# A minibinder against the Escherichia coli dicB repressor

An arginine on a loop, just ahead of a helix bearing leucine, alanine and tyrosine, was the most distinctive residue of the site. The target was the Escherichia coli repressor protein of division inhibition gene dicB. All structures and binding outcomes here were computed predictions, not assay results.

Target sequence: MLKTDALLYFGSKTKLAQAAGIRLASLYSWKGDLVPEGRAMRLQEASGGELQYDPKVYDEYRKTKRAGRLNNENHS

Starting binder: DEEESSYFAEKETENGYILIYIIFDEDYPKYEVLLIDDDDNEYYYDVKSLSEAFAVLRALGIDPDDMDWEIIN

Predicted starting complex, target first:
């Protein structure tokens, strides 16, 4: 789940933070391009399924992190 | 130059590093101060202005004039 997609759905950083169950300032401590995996299911439920948790996205992120780079080579 | 901004700084203290966020809430015109210490403890303060954010830091023994503030989104 990309942070940018979640932000677009909820419309503001404040609304995204509320949906994720965190303080607004905690949102700014989030690193990288992905919503933290532990928050993704909550955001899926809060969006009525419009935002989707895909565990493969996080599995690939962890593989590229161990290789020292983010790699989003997803050709579909 | 009329843009309200959020700020980030780091400070090395005698007890370790402190990360400091001063975050502007666009939906409810106010600021939120977040401090994160070396043990990942998070401390939150709701303030109404940047001046009040700095006053909170001074009350905690942190001099905001001694920090390299970075504008963040």
């Amino acid at each position: 789940m990309l942070k940018t997609d979640a932000l677009l759905y909820f419309g503001s950083k404040t609304k995204l933070a509320q949906a994720a169950g965190i303080r607004l300032a905690s949102l700014y401590s989030w690193k990288g391009d992905l919503v933290p995996e532990g928050r993704a299911m909550r955001l899926q439920e809060a969006s009525g399924g419009e935002l989707q948790y895909d565990p493969k996205v996080y599995d690939e992120y962890r593989k590229t992190k161990r290789a020292g780079r983010l790699n989003n080579e997803n050709h579909s | 130059d009329e843009e309200e901004s959020s700020y980030f700084a780091e400070k090395e203290t005698e007890n370790g590093y402190i990360l400091i966020y001063i975050i502007f809430d666009e939906d409810y015109p106010k600021y939120e101060v977040l401090l994160i210490d070396d043990d990942d403890n998070e401390y939150y303060y709701d303030v109404k202005s940047l001046s009040e954010a700095f006053a909170v830091l001074r009350a905690l023994g942190i001099d905001p004039d001694d920090m390299d503030w970075e504008i963040i989104n």

Each trial altered the incumbent, the best design up to that point.

## Trial 1: p.Leu19Asp + p.Tyr44Phe

The binder gained a charge on strand 2 and lost a hydroxyl on strand 4. The starting design could not be placed reliably, so neither old residue had assignable contacts. Predicted affinity was essentially unchanged, and the start remained the incumbent. The variant's placement was uncertain too.

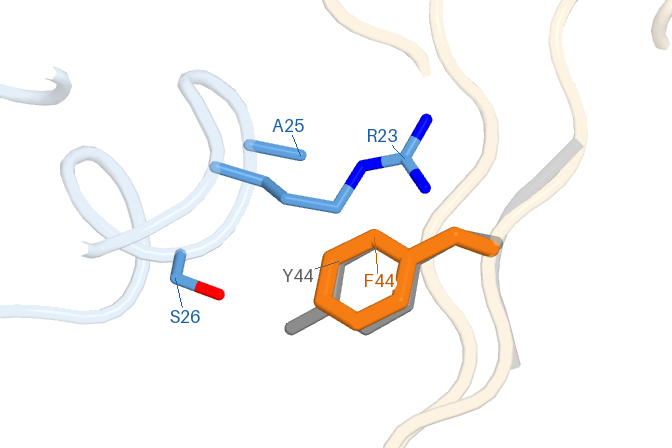
The binder's p.Tyr44Phe swap, old side chain gray and new orange, with target Arg23, Ala25 and Ser26 in blue. These views use one predicted model apiece and draw its polar contacts as dashes; the text goes by what most predictions agree on, which may be fewer bonds.

## Trial 2: p.Asp27Glu + p.Tyr44Phe

The same phenylalanine came with a longer loop acid, again with no earlier contacts to consult. The pair was expected to enhance affinity slightly and became the incumbent. Binder Glu27 now lay against target Thr14 and Lys15, forming a salt bridge with the lysine, while binder Phe44 rested on target Arg23. Glutamate's extra reach plausibly helped, though neither swap was tested alone.

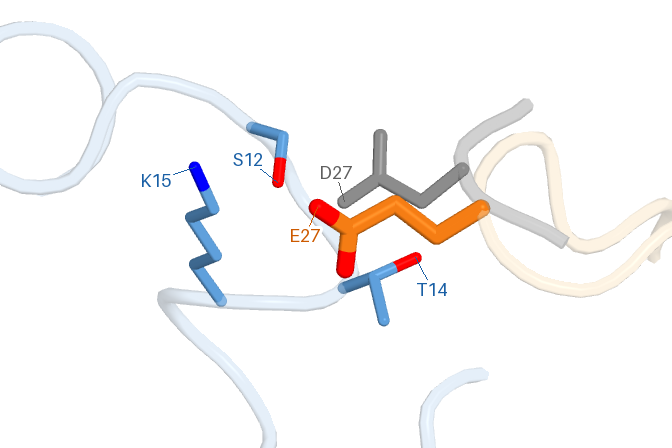
The binder's p.Asp27Glu swap with target Ser12, Thr14 and Lys15.

## Trial 3: p.Asp25Phe + p.Glu32Tyr + p.Leu34His

Three strand residues became aromatic. Binder Asp25 had hydrogen-bonded to target Thr14 and touched Leu24. Binder Glu32 had paired with target Arg23 and hydrogen-bonded to the backbone of Ala25, a residue that binder Leu34 also covered. Expected affinity fell, and the incumbent stayed. The binder no longer docked convincingly, probably in part because rings could not replace the carboxylates' polar bonds.

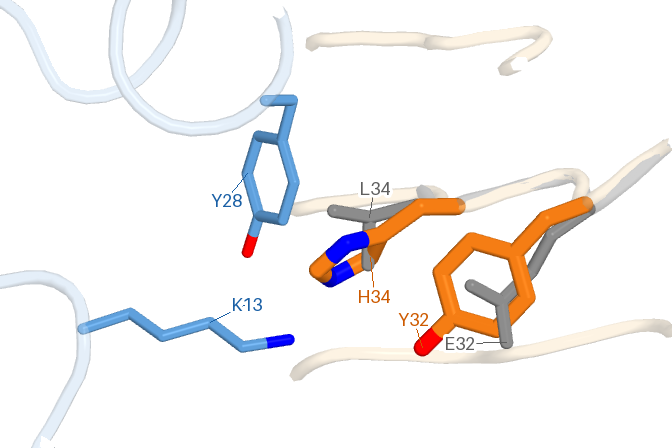
The p.Leu34His and p.Glu32Tyr swaps with target Lys13 and Tyr28, the old binder overlaid on the new pose.

## Trial 4: p.Ser5Gln + p.Glu26Pro + p.Glu52Gly + p.Ile62Leu

These swaps changed three binder loop positions and one in helix 1, none in lasting contact with the target. Together they were expected to enhance affinity, and all were kept. The new residues made no stable contacts either, leaving the gain unexplained. Binder Pro26 may have stiffened the loop between Asp25 and Glu27.

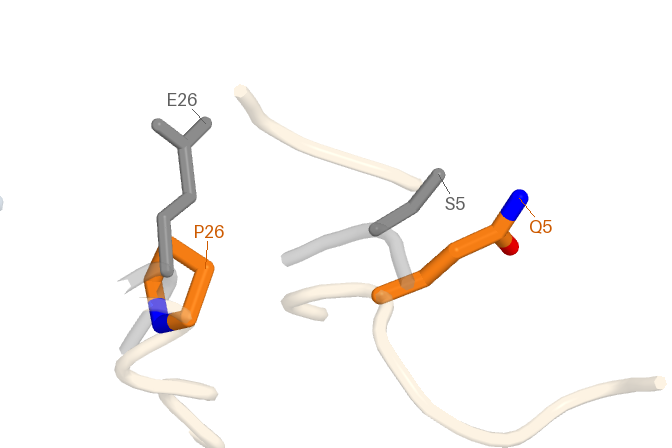
The binder's p.Glu26Pro and p.Ser5Gln swaps, with no target residue near enough to draw.

## Trial 5: p.Tyr21Arg + p.Ile23Val

On strand 2, binder Tyr21 had leaned on target Tyr28 and Ser29, and binder Ile23 on target Leu24, Ala25 and Tyr28. A large reduction in affinity was predicted, so the incumbent held. No reliable binding mode remained. Trading an aromatic ring for a flexible cation beside the target's tyrosine seemed more disruptive than removing one carbon.

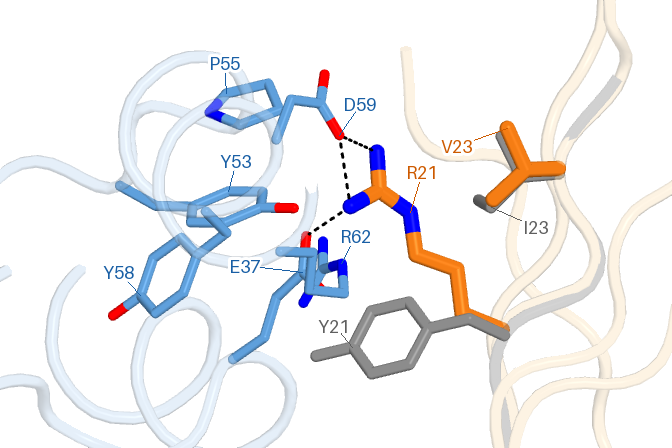
The p.Tyr21Arg and p.Ile23Val swaps with target residues including Tyr53, Tyr58 and Asp59, the old binder overlaid on the new pose.

## Trial 6: p.Tyr21His + p.Glu42Met

Binder Tyr21, the partner of target Tyr28 and Ser29, changed along with binder Glu42, which had grazed target Ser26 and Ser29. The pair was expected to reduce affinity sharply and was dropped. Docking again became uncertain. Two such losses pointed to the tyrosine's broad ring, which the smaller, more polar histidine might not match.

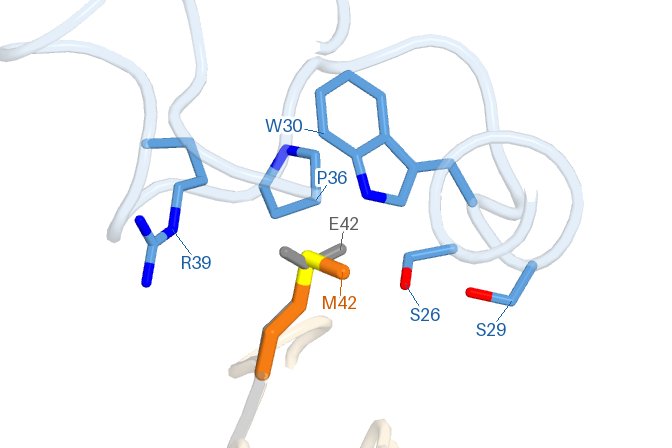
The p.Glu42Met swap with target Ser26, Ser29 and Trp30, the old binder overlaid on the new pose.

## Trial 7: p.Lys11Leu + p.Tyr28Phe

Binder Lys11, on strand 1, had no regular target partner, while the binder's own Tyr28, in a loop, lay against target Thr14. Expected affinity hardly moved, and the incumbent remained. Phenylalanine preserved that contact, suggesting the hydroxyl was dispensable.

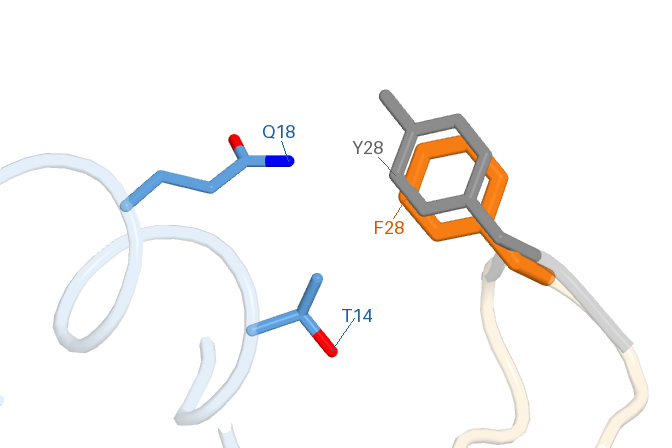
The binder's p.Tyr28Phe swap with target Thr14 and Gln18.

## Trial 8: p.Ser6Pro + p.Lys11Leu + p.Ile23Val

The binder's loop residue Ser6 had brushed target Tyr28, its Lys11 had no lasting contact, and its Ile23 had covered target Leu24, Ala25 and Tyr28. This combination was expected to enhance affinity and became the incumbent.

Binder Pro6 settled against target Tyr28, Val23 retained all three partners, and Leu11 stayed uninvolved. Elsewhere, binder Glu42 gained a hydrogen bond to target Ser26, binder Glu32 lost its packing against target Ala25, and binder Lys30 approached the like-charged target Arg23. Proline against an aromatic ring offered a plausible, unisolated explanation. Valine's acceptance also implicated the arginine in trial 5.

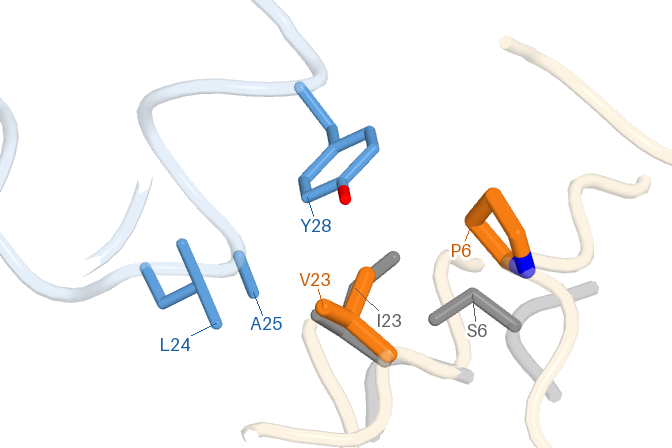
The binder's p.Ile23Val and p.Ser6Pro swaps with target Leu24, Ala25 and Tyr28.

## Trial 9: p.Glu2Pro + p.Phe24Pro + p.Phe44His + p.Ser51Arg

Binder Phe24 had skimmed target Leu24 and binder Phe44 had rested on target Arg23, while the other two lacked stable contacts. Predicted affinity dropped steeply, and the swaps were discarded. Both contacts survived, but binder Asp25 lost target Thr14, binder Glu27 moved its hydrogen bond from target Ser12 to Gln18, and binder Tyr28 picked up target Arg23. Proline, lacking a backbone amide hydrogen, may have distorted strand 2 and the following loop.

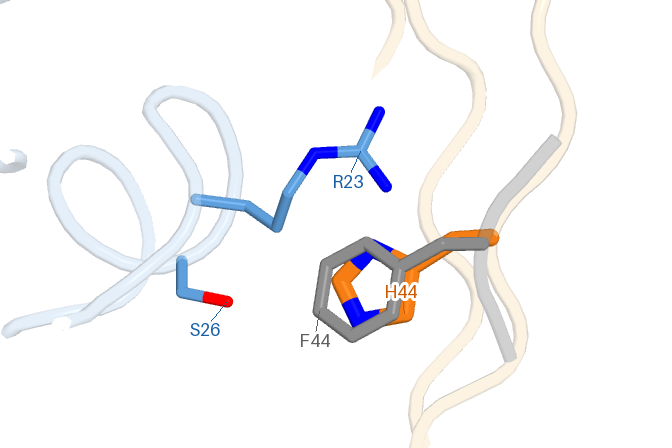
The binder's p.Phe44His swap with target Arg23 and Ser26.

## Trial 10: p.Pro26Glu + p.Asn41Asp

Acids replaced binder Pro26, which had lightly touched target Thr14, and binder Asn41, which had no regular partner. They were expected to reduce affinity, and the incumbent stood. Neither acid engaged the target steadily. A looser loop or extra charge on an already acidic binder could have been responsible.

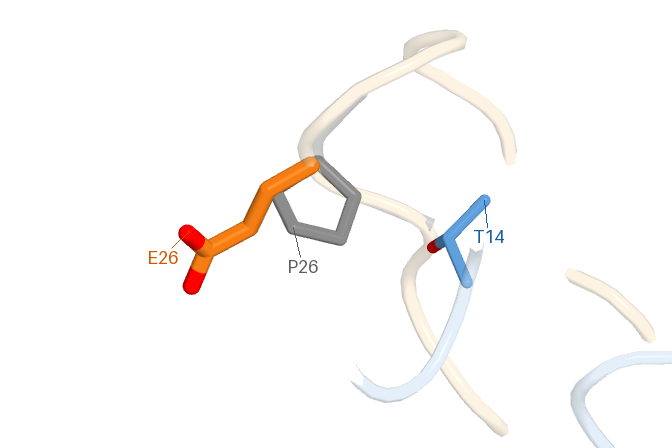
The binder's p.Pro26Glu swap with target Thr14.

## Trial 11: p.Glu14Lys + p.Leu35Ile + p.Lys48Leu + p.Met67Leu

None of these binder residues, Leu35 on strand 3 and the rest in loops, had held a target contact. The prediction was for reduced affinity, so nothing was kept. Their replacements stayed uninvolved, yet binder Asp25 and Tyr28 stopped packing against target Thr14, and binder Glu27 lost its salt bridge to target Lys15. The effect was presumably indirect.

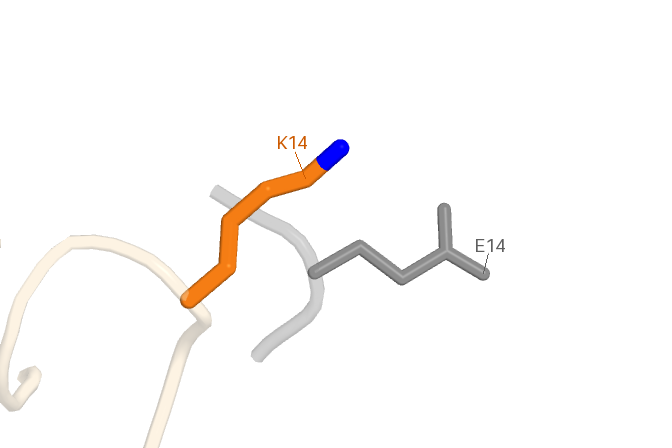
The p.Glu14Lys swap, the old binder overlaid on the new pose, with no target residue within drawing range.

## Trial 12: p.Pro6Ser + p.Pro26Glu + p.Glu27Asp + p.Asp38Glu

Three binder loop residues reverted, and the unengaged Asp38 was lengthened. Pro6 had met target Tyr28, Pro26 had grazed target Thr14, and Glu27 had reached target Ser12, Thr14 and Lys15. The set was expected to reduce affinity greatly and was rejected.

Binder Ser6 and Glu26 kept their contacts, but Asp27 missed the lysine, consistent with its shorter reach. Among other shifts, binder Glu42 lost its bond to target Ser26, and new contacts with target Ala25 and Lys13 apparently did not compensate.

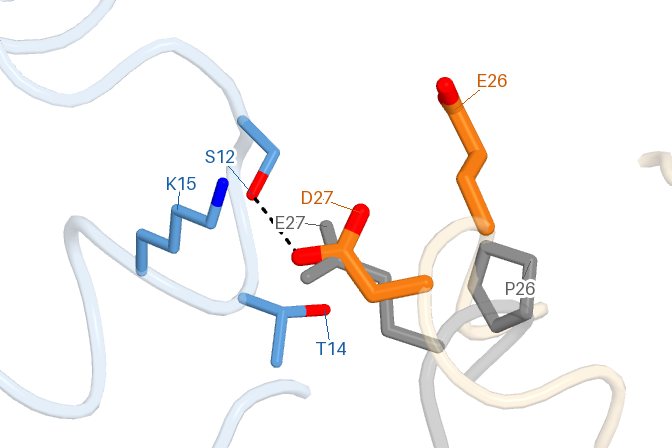
The binder's p.Glu27Asp and p.Pro26Glu swaps with target Ser12, Thr14 and Lys15.

## Trial 13: p.Glu4Lys + p.Pro6Ser + p.Ser49Thr + p.Asn73Asp

Of these binder loop residues, only Pro6, against target Tyr28, and Asn73, brushing target Lys13, had made contact. Predicted affinity was probably reduced, and the incumbent stayed. Binder Ser6 still met the tyrosine, and Asp73 made a backbone hydrogen bond to target Lys13. As in trial 12, binder Lys30 left target Arg23 and binder Glu42 lost target Ser26, hinting that Pro6 influenced how the binder sat.

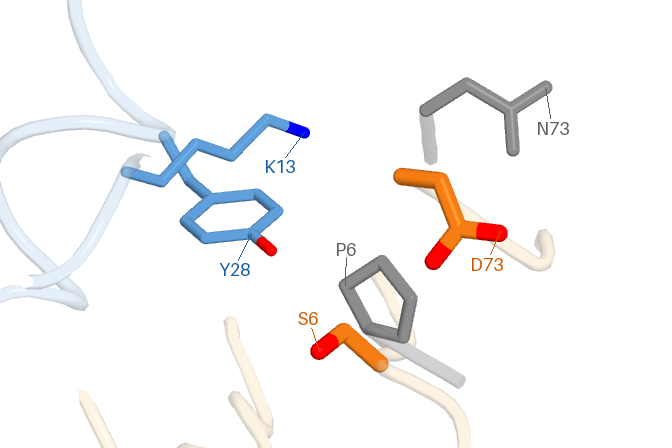
The binder's p.Asn73Asp and p.Pro6Ser swaps with target Lys13 and Tyr28.

## Trial 14: p.Glu2Pro + p.Gln5Arg + p.Glu14Lys + p.Ala59Ser

Three binder loop residues and Ala59 in helix 1 changed, none with a persistent target partner. The swaps were expected to reduce affinity and were not carried forward. The replacements found no partners either, so contacts offered no explanation.

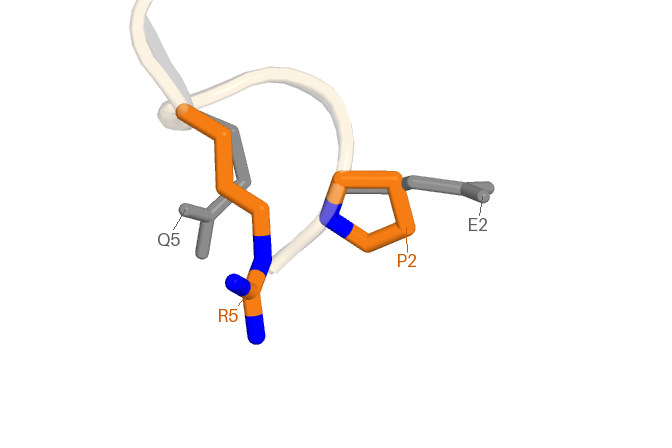
The binder's p.Glu2Pro and p.Gln5Arg swaps, with no target residue close enough to show.

## Trial 15: p.Glu32Val + p.Asp46Trp

Both binder acids, on strands 3 and 4, had formed salt bridges with target Arg23, and Glu32 had also hydrogen-bonded to the backbone of target Leu24 and Ala25. Expected affinity fell heavily, leaving the incumbent in place. The variant had no dependable pose, likely because hydrophobic side chains could satisfy neither the arginine nor the backbone amides at the start of the helix.

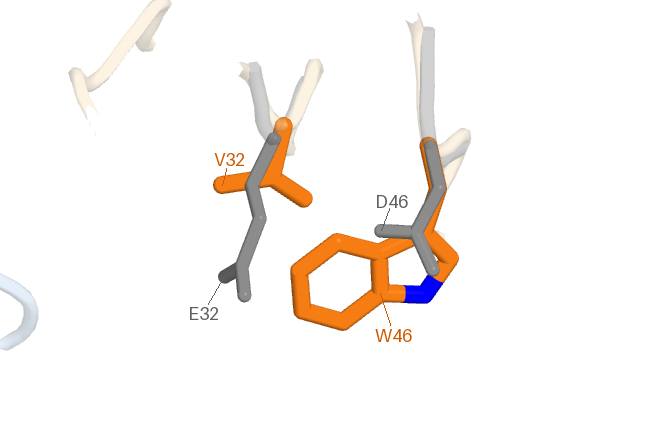
The p.Glu32Val and p.Asp46Trp swaps, the old binder overlaid on the new pose, with no target residue near enough to draw.

## The final design

The best design came from trial 8 and carried p.Ser5Gln + p.Ser6Pro + p.Lys11Leu + p.Ile23Val + p.Glu26Pro + p.Asp27Glu + p.Tyr44Phe + p.Glu52Gly + p.Ile62Leu. Together these were expected to enhance affinity greatly over the start, with moderate confidence in the modelled interface.

Final binder: DEEEQPYFAELETENGYILIYIVFDPEYPKYEVLLIDDDDNEYFYDVKSLSGAFAVLRALGLDPDDMDWEIIN

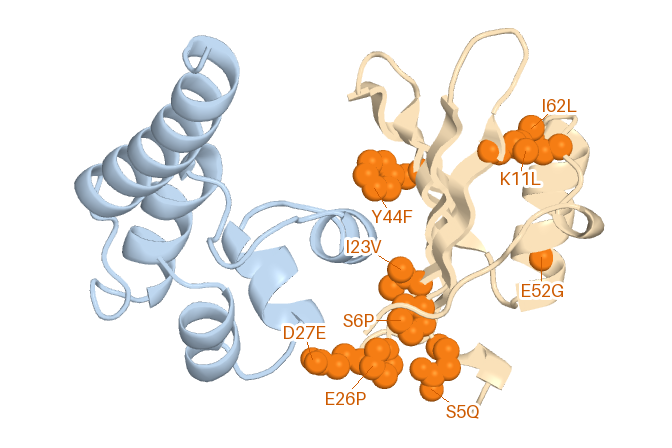
The final complex, target pale blue and binder pale orange, with side chains that differ from the start as orange spheres.

## What the target wanted

The predictions favored acids around target Arg23: binder Glu32, which also bound the neighboring backbone, and Asp46, with Phe44 lying against the arginine. Over target Leu24, Ala25 and Tyr28, they favored a largely nonpolar surface built from binder Pro6, Tyr21, Val23, Leu34 and Ile72, edged by Glu42 bonding to target Ser26. At target Ser12, Thr14 and Lys15, they favored binder Asp25 for hydrogen bonding, proline at 26, a glutamate at 27 long enough to reach the lysine, and either tyrosine or phenylalanine at 28.

The predictions disfavored replacing the binder's interface acids with hydrophobic or aromatic residues, exchanging Tyr21 for arginine or histidine, shortening Glu27, removing the loop prolines, and putting proline into strand 2. Because every trial combined swaps, each of these preferences remained an inference.